Much of this site on ribosomal protein uL1, from a Candidatus Bathyarchaeota archaeon, consists of glycine, proline, alanine and methionine. The chemical problem was how to grip a surface whose side chains offer so few charged or polar handles.

Target sequence: MINTLIEAINMAKNKSKKRNFIQAIELIVTLKGIDIKKPENRIIAKVELPHEIIKRKTKICVIADGDLALKAKDAQADRIISRQDLEKLKDDKKTAKKIANEYDFFLAAADLMPMIGKILGPILGPRGKMPDPVAPSSDINKLIKILRRSILIKMRVSPQVQCIVGSEDMNTRDIAENIMAVINFIDKRFPLAAHLSNIYIKTTMGPAVRVQTSIRR

Starting minibinder: SEERERLKREVWEEFKRDAKRIWMEMTRKLDEIRGTGDDAARERIYRDFERKYGIKLREYLRKMRELD

Predicted starting complex, target first:
């Protein structure tokens, strides 16, 4: 599998025209035999990758006060929202939407979640950006590091997952290992032996390359 | 001990799954009444979320104290 992915990644890069910028490497997994209209068959999930995606900085917002906020600042969270800041957002939906769009992942003190639900729930819910609760004793630095290596995958409208798994400037084996992490996650939810249709790899603007899933050389 | 820490992680992960389920229920219900202007229904949805989440948070805290 890994060698087949490496070949497909290289082919996708070779078929892509050179650009003035580094393109993302995208994975597309299509599934069969799934009734996507049933809510239980949809996926919105964070997947931790073994390798951080170069040139795509994941932005993390922490909603906290006190010691947890200080620890989040020391861990270099991209934004910290206090209880007082959260109260101000109650009457400023424009700013709340900007924050919801700008940050990829949210962490929140567990005791602030009821207030967050009331103020930000209608905005964060549709975007699939529910803040992860954080216990007071949690190692927030570790949580932030994990999130920086994480991607959000979604399967909601059609039975396919499309996500960014790397960039052109990454080691091809590292990209392949990231792809394996996503494939393994999907396999646990929908066994690929029964449900896999196709796997494609492409650069952002390049043509898709189909991955040979069962061919030995 | 290693077993106690393992049990603490399991209790936390259970709480997170419950919190996510309760949050998703709230957002689904809010979406169902969007545009109706029904402030009483919206307040009931928030209050229901707060109650259910609070029950799970307190249960988590109790279980964590028992493991200490």
């Amino acid at each position: 599998m890994i060698n087949t992915l490496i070949e497909a990644i290289n082919m996708a890069k070779n078929k892509s025209k050179k650009r003035n910028f580094i393109q993302a490497i995208e994975l597309i997994v299509t599934l069969k035999g799934i009734d996507i209209k049933k809510p239980e068959n949809r996926i919105i999930a964070k997947v931790e990758l073994p390798h951080e995606i170069i040139k795509r900085k994941t932005k993390i917002c922490v909603i906290a006060d006190g010691d947890l906020a200080l620890k989040a600042k020391d861990a270099q969270a991209d934004r910290i929202i206090s209880r007082q800041d959260l109260e101000k957002l109650k009457d400023d939906k424009k700013t709340a939407k900007k924050i919801a769009n700008e940050y990829d992942f949210f962490l929140a003190a567990a005791d602030l979640m009821p207030m967050i639900g009331k103020i930000l729930g209608p905005i964060l819910g549709p975007r699939g950006k529910m803040p992860d609760p954080v216990a007071p004793s949690s190692d927030i630095n570790k949580l932030i590091k994990i999130l920086r290596r994480s991607i959000l995958i979604k399967m909601r409208v059609s039975p396919q997952v499309q996500c960014i798994v790397g960039s052109e400037d990454m080691n091809t084996r590292d990209i392949a290992e990231n792809i394996m992490a996503v494939i393994n996650f999907i396999d646990k939810r929908f066994p690929l032996a029964a449900h896999l249709s196709n796997i494609y790899i492409k650069t952002t603007m390049g043509p898709a390359v189909r991955v040979q899933t069962s061919i030995r050389r | 001990s290693e077993e106690r820490e393992r049990l603490k992680r399991e209790v936390w992960e259970e709480f997170k799954r419950d919190a996510k389920r309760i949050w998703m229920e709230m957002t689904r219900k809010l979406d169902e009444i969007r545009g109706t202007g029904d402030d009483a229904a919206r307040e009931r949805i928030y209050r229901d979320f707060e109650r259910k989440y609070g029950i799970k948070l307190r249960e988590y805290l109790r279980k964590m104290r028992e493991l200490d």

The 68-residue binder faced the site with two helices, and every residue numbered above 100 below belongs to the target. All structures and binding outcomes were computed, not measured.

## Step 1: Y46F, F49L, Y53E, Y60A

On binder helix 2, Y46 touched target K118, F49 lay against M113 and P114, and Y60 grazed A135. Y53 hydrogen-bonded to the A110 backbone and also met M113 and P114. With all four mutated, predicted binding was much weaker. F46 shifted to P122 and L49 to G117, while E53 kept only M113. Losing aromatic cover and the Y53 hydrogen bond probably outweighed new contacts made by helix 1.

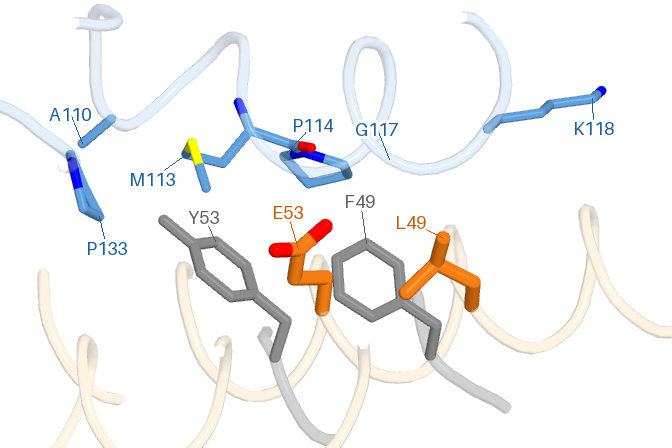
Y53E and F49L near target A110, M113, P114 and G117, with old side chains gray, new ones orange and target residues blue. Throughout, dashed lines are the polar contacts of just the one model drawn; the text counts only contacts that most of the models share.

## Step 2: A19V, K20Y, E43K, Y53F

On helix 1, A19 skimmed M130 and P133, and K20 rested on M130. On helix 2, E43 brushed K118 and Y53 bonded to A110. These mutations were expected to reduce affinity sharply, and the binder could not be placed reliably. Phenylalanine lacks the hydroxyl needed for the A110 bond, one possible cause among several.

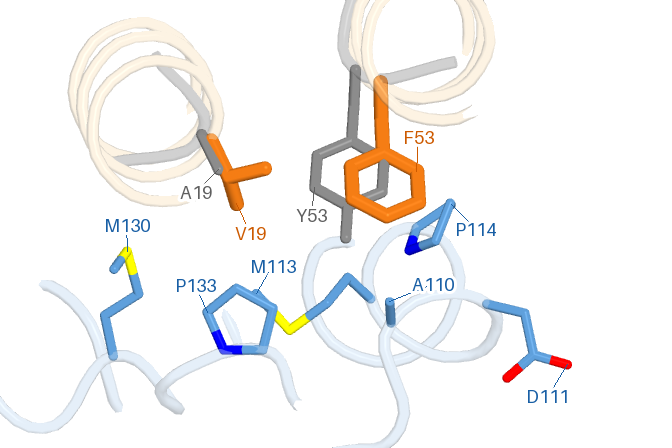
Y53F and A19V with target A110, M113, M130 and P133.

## Step 3: M26E, F49N

M26, on helix 1, sat against G117, while F49 covered M113 and P114. Predicted binding fell steeply, leaving no dependable model of the complex. Polar side chains were probably costly to strip of water against this nonpolar patch.

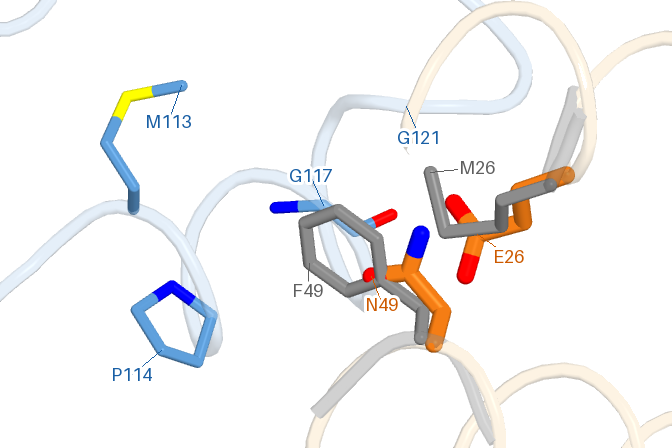
F49N and M26E beside target M113, P114, G117 and G121.

## Step 4: K20R, F49M, L57F, Y60D

K20 contacted M130, F49 met M113 and P114, L57 on helix 2 touched A110 and D111, and Y60 just reached A135. The variant was predicted to bind far more weakly. Its placement was uncertain, so contacts could not explain the loss.

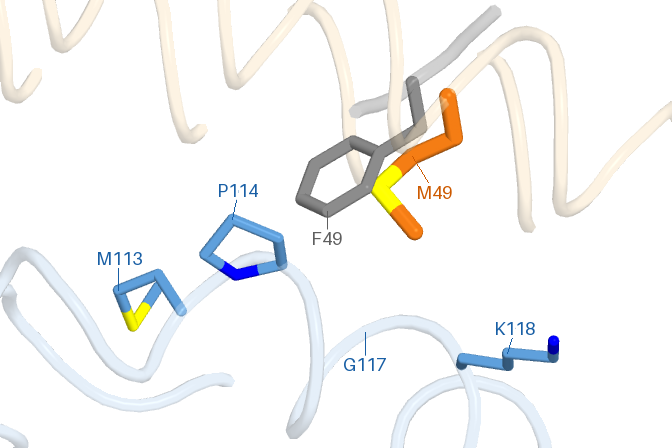
F49M near target M113, P114, G117 and K118.

## Step 5: W23Y

W23, on helix 1, nestled among M113, I116, G117, G121, M130 and P131. This mutation alone was expected to reduce affinity greatly, and no convincing bound arrangement emerged. Tyrosine's single ring probably could not fill the space that the broad indole occupied between the target's helix and loop.

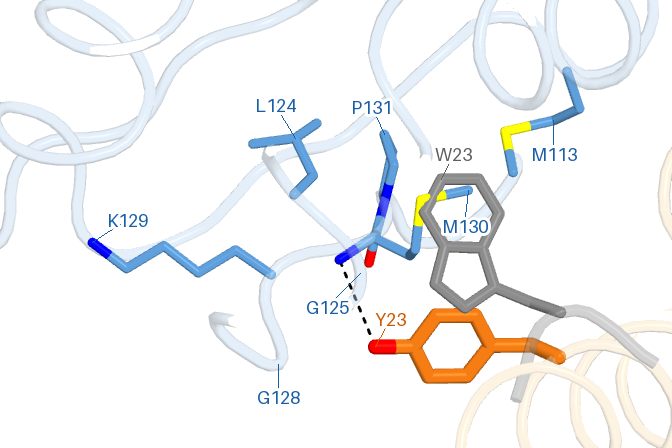
W23Y amid target M113, L124, G125, M130 and P131.

## Step 6: L57W

L57 lay against A110 and D111. With tryptophan there, predicted binding was stronger, and the variant replaced the starting design as the running best. W57 had the same partners, suggesting that its larger, flatter side chain covered them more fully.

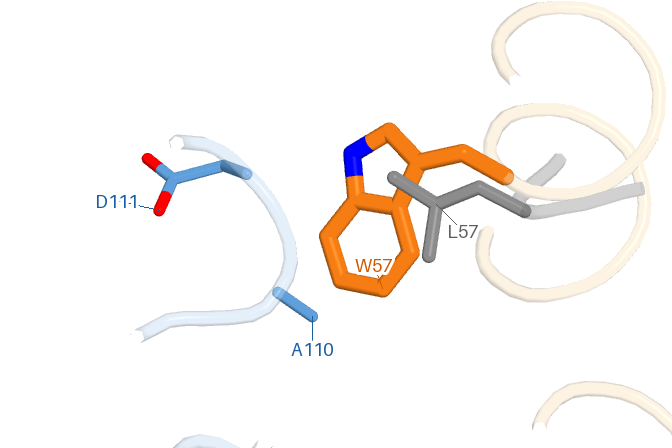
L57W beside target A110 and D111.

## Step 7: L30F, F49Y

L30, on helix 1, touched P122, and F49 now spanned M113, P114 and G117. The pair was expected to enhance affinity, and both were carried forward. F30 stayed on P122, while Y49 kept the ring's contacts and added a hydrogen bond to the M113 backbone. A salt bridge between binder E43 and K118 disappeared. Either the new bond or the favorable fit of an aromatic ring against proline could have supplied the gain.

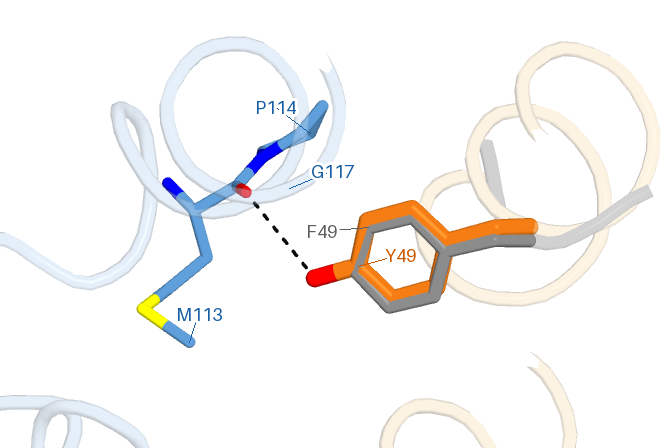
F49Y with target M113, P114 and G117.

## Step 8: K20D, T27I, F30D, E50I

Along helix 1, K20 met M130, T27 met G125 and F30 met P122, while E50 on helix 2 grazed P114. Predicted binding was much weaker than for the running best, with no trustworthy placement. Aspartates facing methionine and proline plausibly traded nonpolar contact for poorly solvated charge.

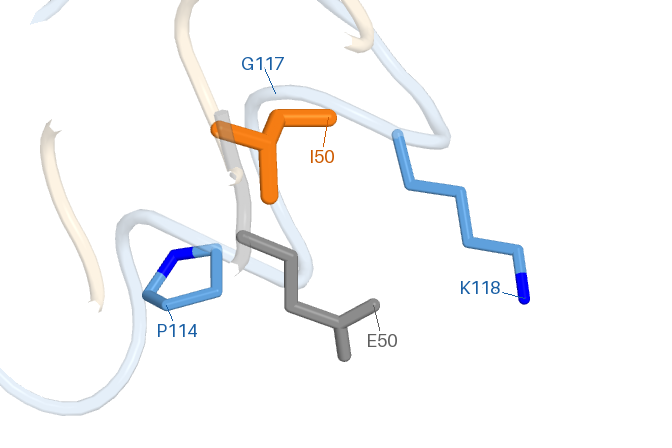
E50I near target P114, G117 and K118.

## Step 9: R34I, Y49R

R34, in the binder's loop, lightly touched P122 and P126, and Y49 bonded to M113 while covering P114 and G117. Expected affinity dropped heavily, and the bound geometry was unresolved. Replacing the fitted ring with flexible, charged arginine was a likely cause, though R34I may have contributed.

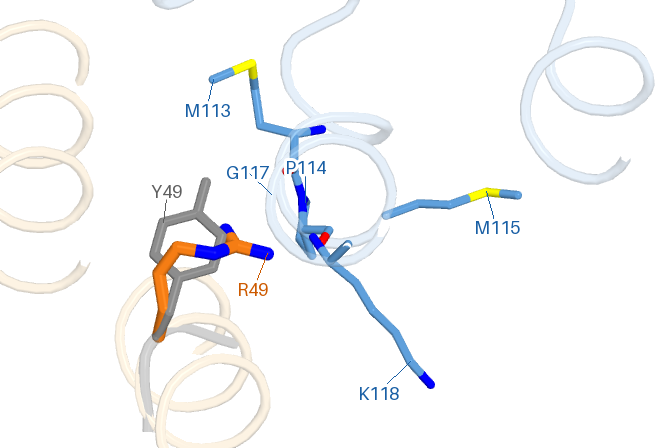
Y49R, with the variant overlaid on the earlier design's pose, near target M113, P114 and G117.

## Step 10: A19I, T27L, Y46D, Y49H

A19 sat at the fringe of M130 and P133, T27 touched G125, Y46 touched K118, and Y49 held its bond to M113. The set was expected to reduce affinity substantially. I19 settled on P133, L27 added G121 and D46 remained on K118, but H49 lost the bond and scarcely reached M113 and P114. Extra contact on helix 1 apparently could not offset losing these tyrosines.

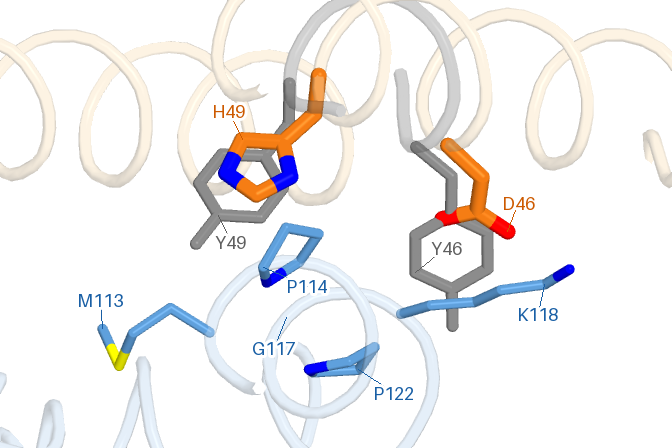
Y49H and Y46D with target M113, P114, G117 and K118.

## Step 11: Y46F, W57Y

Y46 leaned on K118, and W57 on A110 and D111. Predicted binding was essentially unchanged, so the running best stood. F46 touched G117 as well as K118, and Y57 kept tryptophan's partners. Both positions seemed to accept another aromatic ring, although opposing effects could have cancelled.

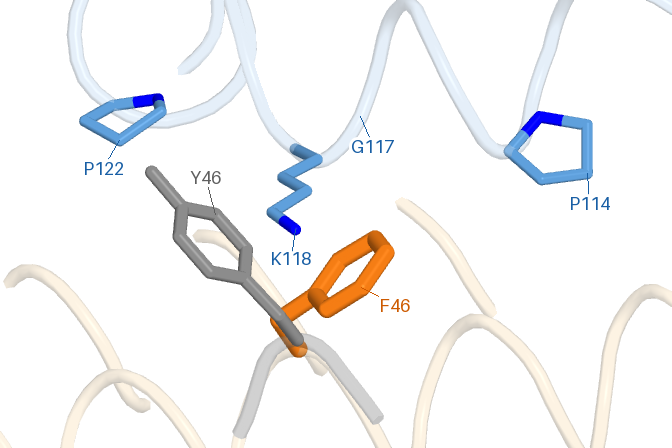
Y46F beside target P114, G117, K118 and P122.

## Step 12: A19Y, M26Y, Y46I, Y53R

A19 lay marginally against M130 and P133, M26 touched G117, Y46 touched K118, and Y53 bonded to the A110 backbone. Much weaker binding was predicted, without a credible pose. Crowding at position 19 or loss of the Y53 ring might have been responsible, but neither was tested alone.

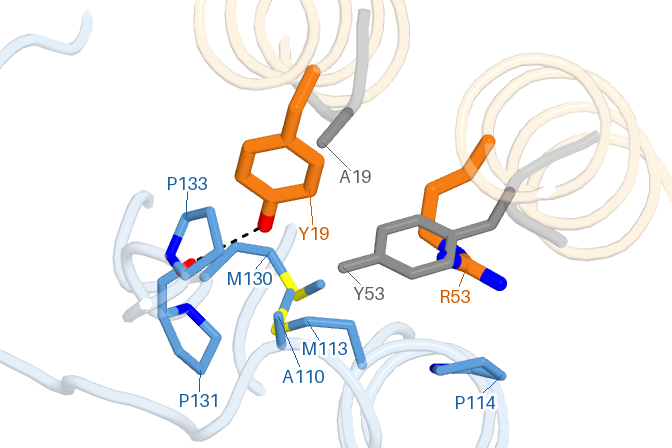
Y53R and A19Y near target A110, M113, M130 and P133.

## Step 13: V11A, M26Y, F30Y, T36Q

M26 rested on G117 and F30 on P122, whereas V11 on helix 1 and T36 in the loop had no lasting target contact. Together the mutations were expected to enhance affinity, and all four entered the running best.

Y26 hydrogen-bonded to the G117 backbone, Y30 stayed on P122, and A11 and Q36 remained off the interface. Binder R34 and Y46 gained bonds to the backbones of P122 and P114, respectively, and T27 reached G121. Glycine leaves its backbone accessible, which may have suited Y26, though no mutation was isolated. M26Y had also appeared in step 12, so a losing set need not condemn each member.

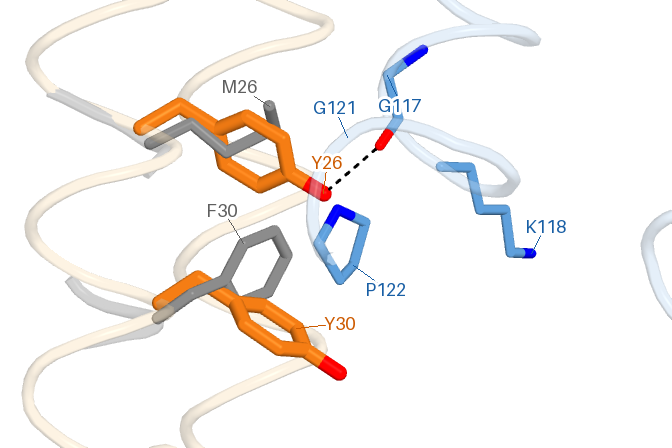
M26Y and F30Y with target G117, K118, G121 and P122.

## Step 14: R47K, Y49E, E50D, Y53V

On helix 2, R47 sat near the similarly charged K118, E50 brushed P114, and Y49 and Y53 bonded to M113 and A110. Predicted binding weakened drastically, and no reliable complex was obtained. Neither glutamate nor valine could reproduce a tyrosine's ring and donor hydroxyl, which probably explained much of the loss.

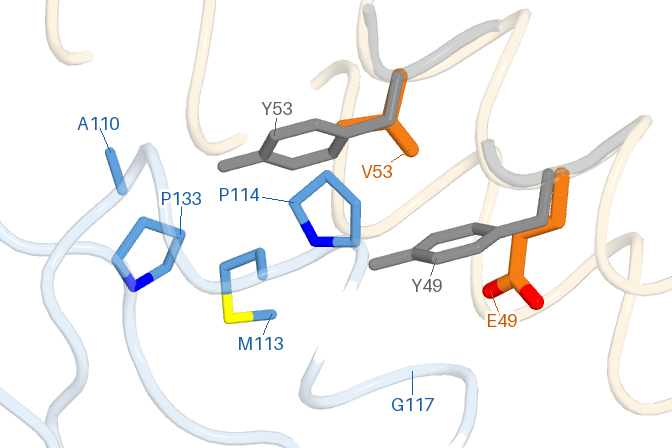
Y53V and Y49E, with the variant superimposed on the earlier design's pose, near target A110, M113 and P114.

## Step 15: Y46L, R47Q

Y46 bonded to the P114 backbone and touched G117 and K118, with R47 close to that lysine's positive charge. Expected affinity stayed about level, and neither mutation was kept. L46 retained only K118, and Q47 made no persistent contact. Relief of repulsion may have balanced the lost bond, or both may have mattered little.

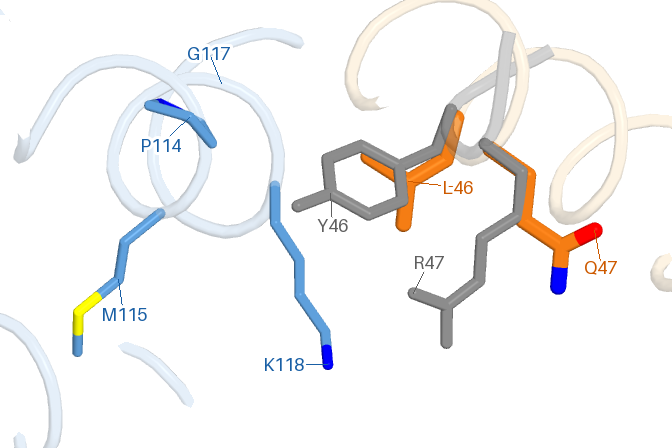
Y46L and R47Q beside target P114, G117 and K118.

## The resulting design

The best design overall came from step 13 and carried V11A, M26Y, L30Y, T36Q, F49Y and L57W. Its predicted binding was much stronger than the starting design's, with a confidently modelled interface.

Final sequence: SEERERLKREAWEEFKRDAKRIWMEYTRKYDEIRGQGDDAARERIYRDYERKYGIKWREYLRKMRELD

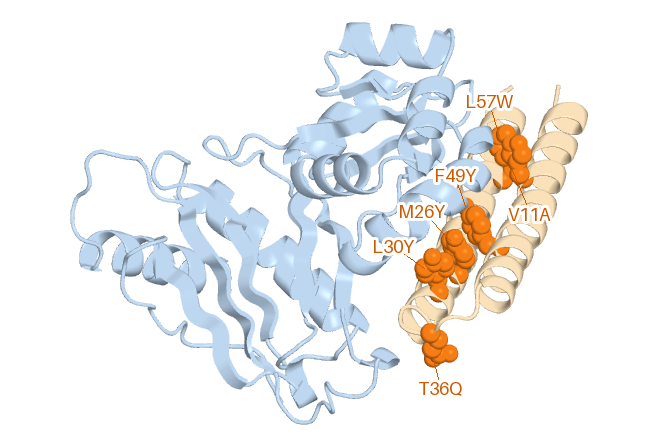
The final complex, with the target pale blue, the binder pale orange and side chains that differ from the start as orange spheres.

The predictions favored broad aromatic side chains on this target, especially those that could also hydrogen-bond to its backbone. On binder helix 1, that meant tryptophan at 23, tyrosine at 26 against G117 and an aromatic ring at 30 against P122, supported by W12 over P133 to A135. On helix 2, it meant tyrosines at 49 and 53, bonded to M113 and A110, and tryptophan or perhaps tyrosine at 57. Position 46 appeared more tolerant, accepting phenylalanine or leucine in some combinations.

The predictions argued most directly against shrinking W23. On the evidence of combined mutations, they also disfavored replacing Y49 or Y53 and putting acidic side chains at 26 or 30, where they would face the target's glycine and proline.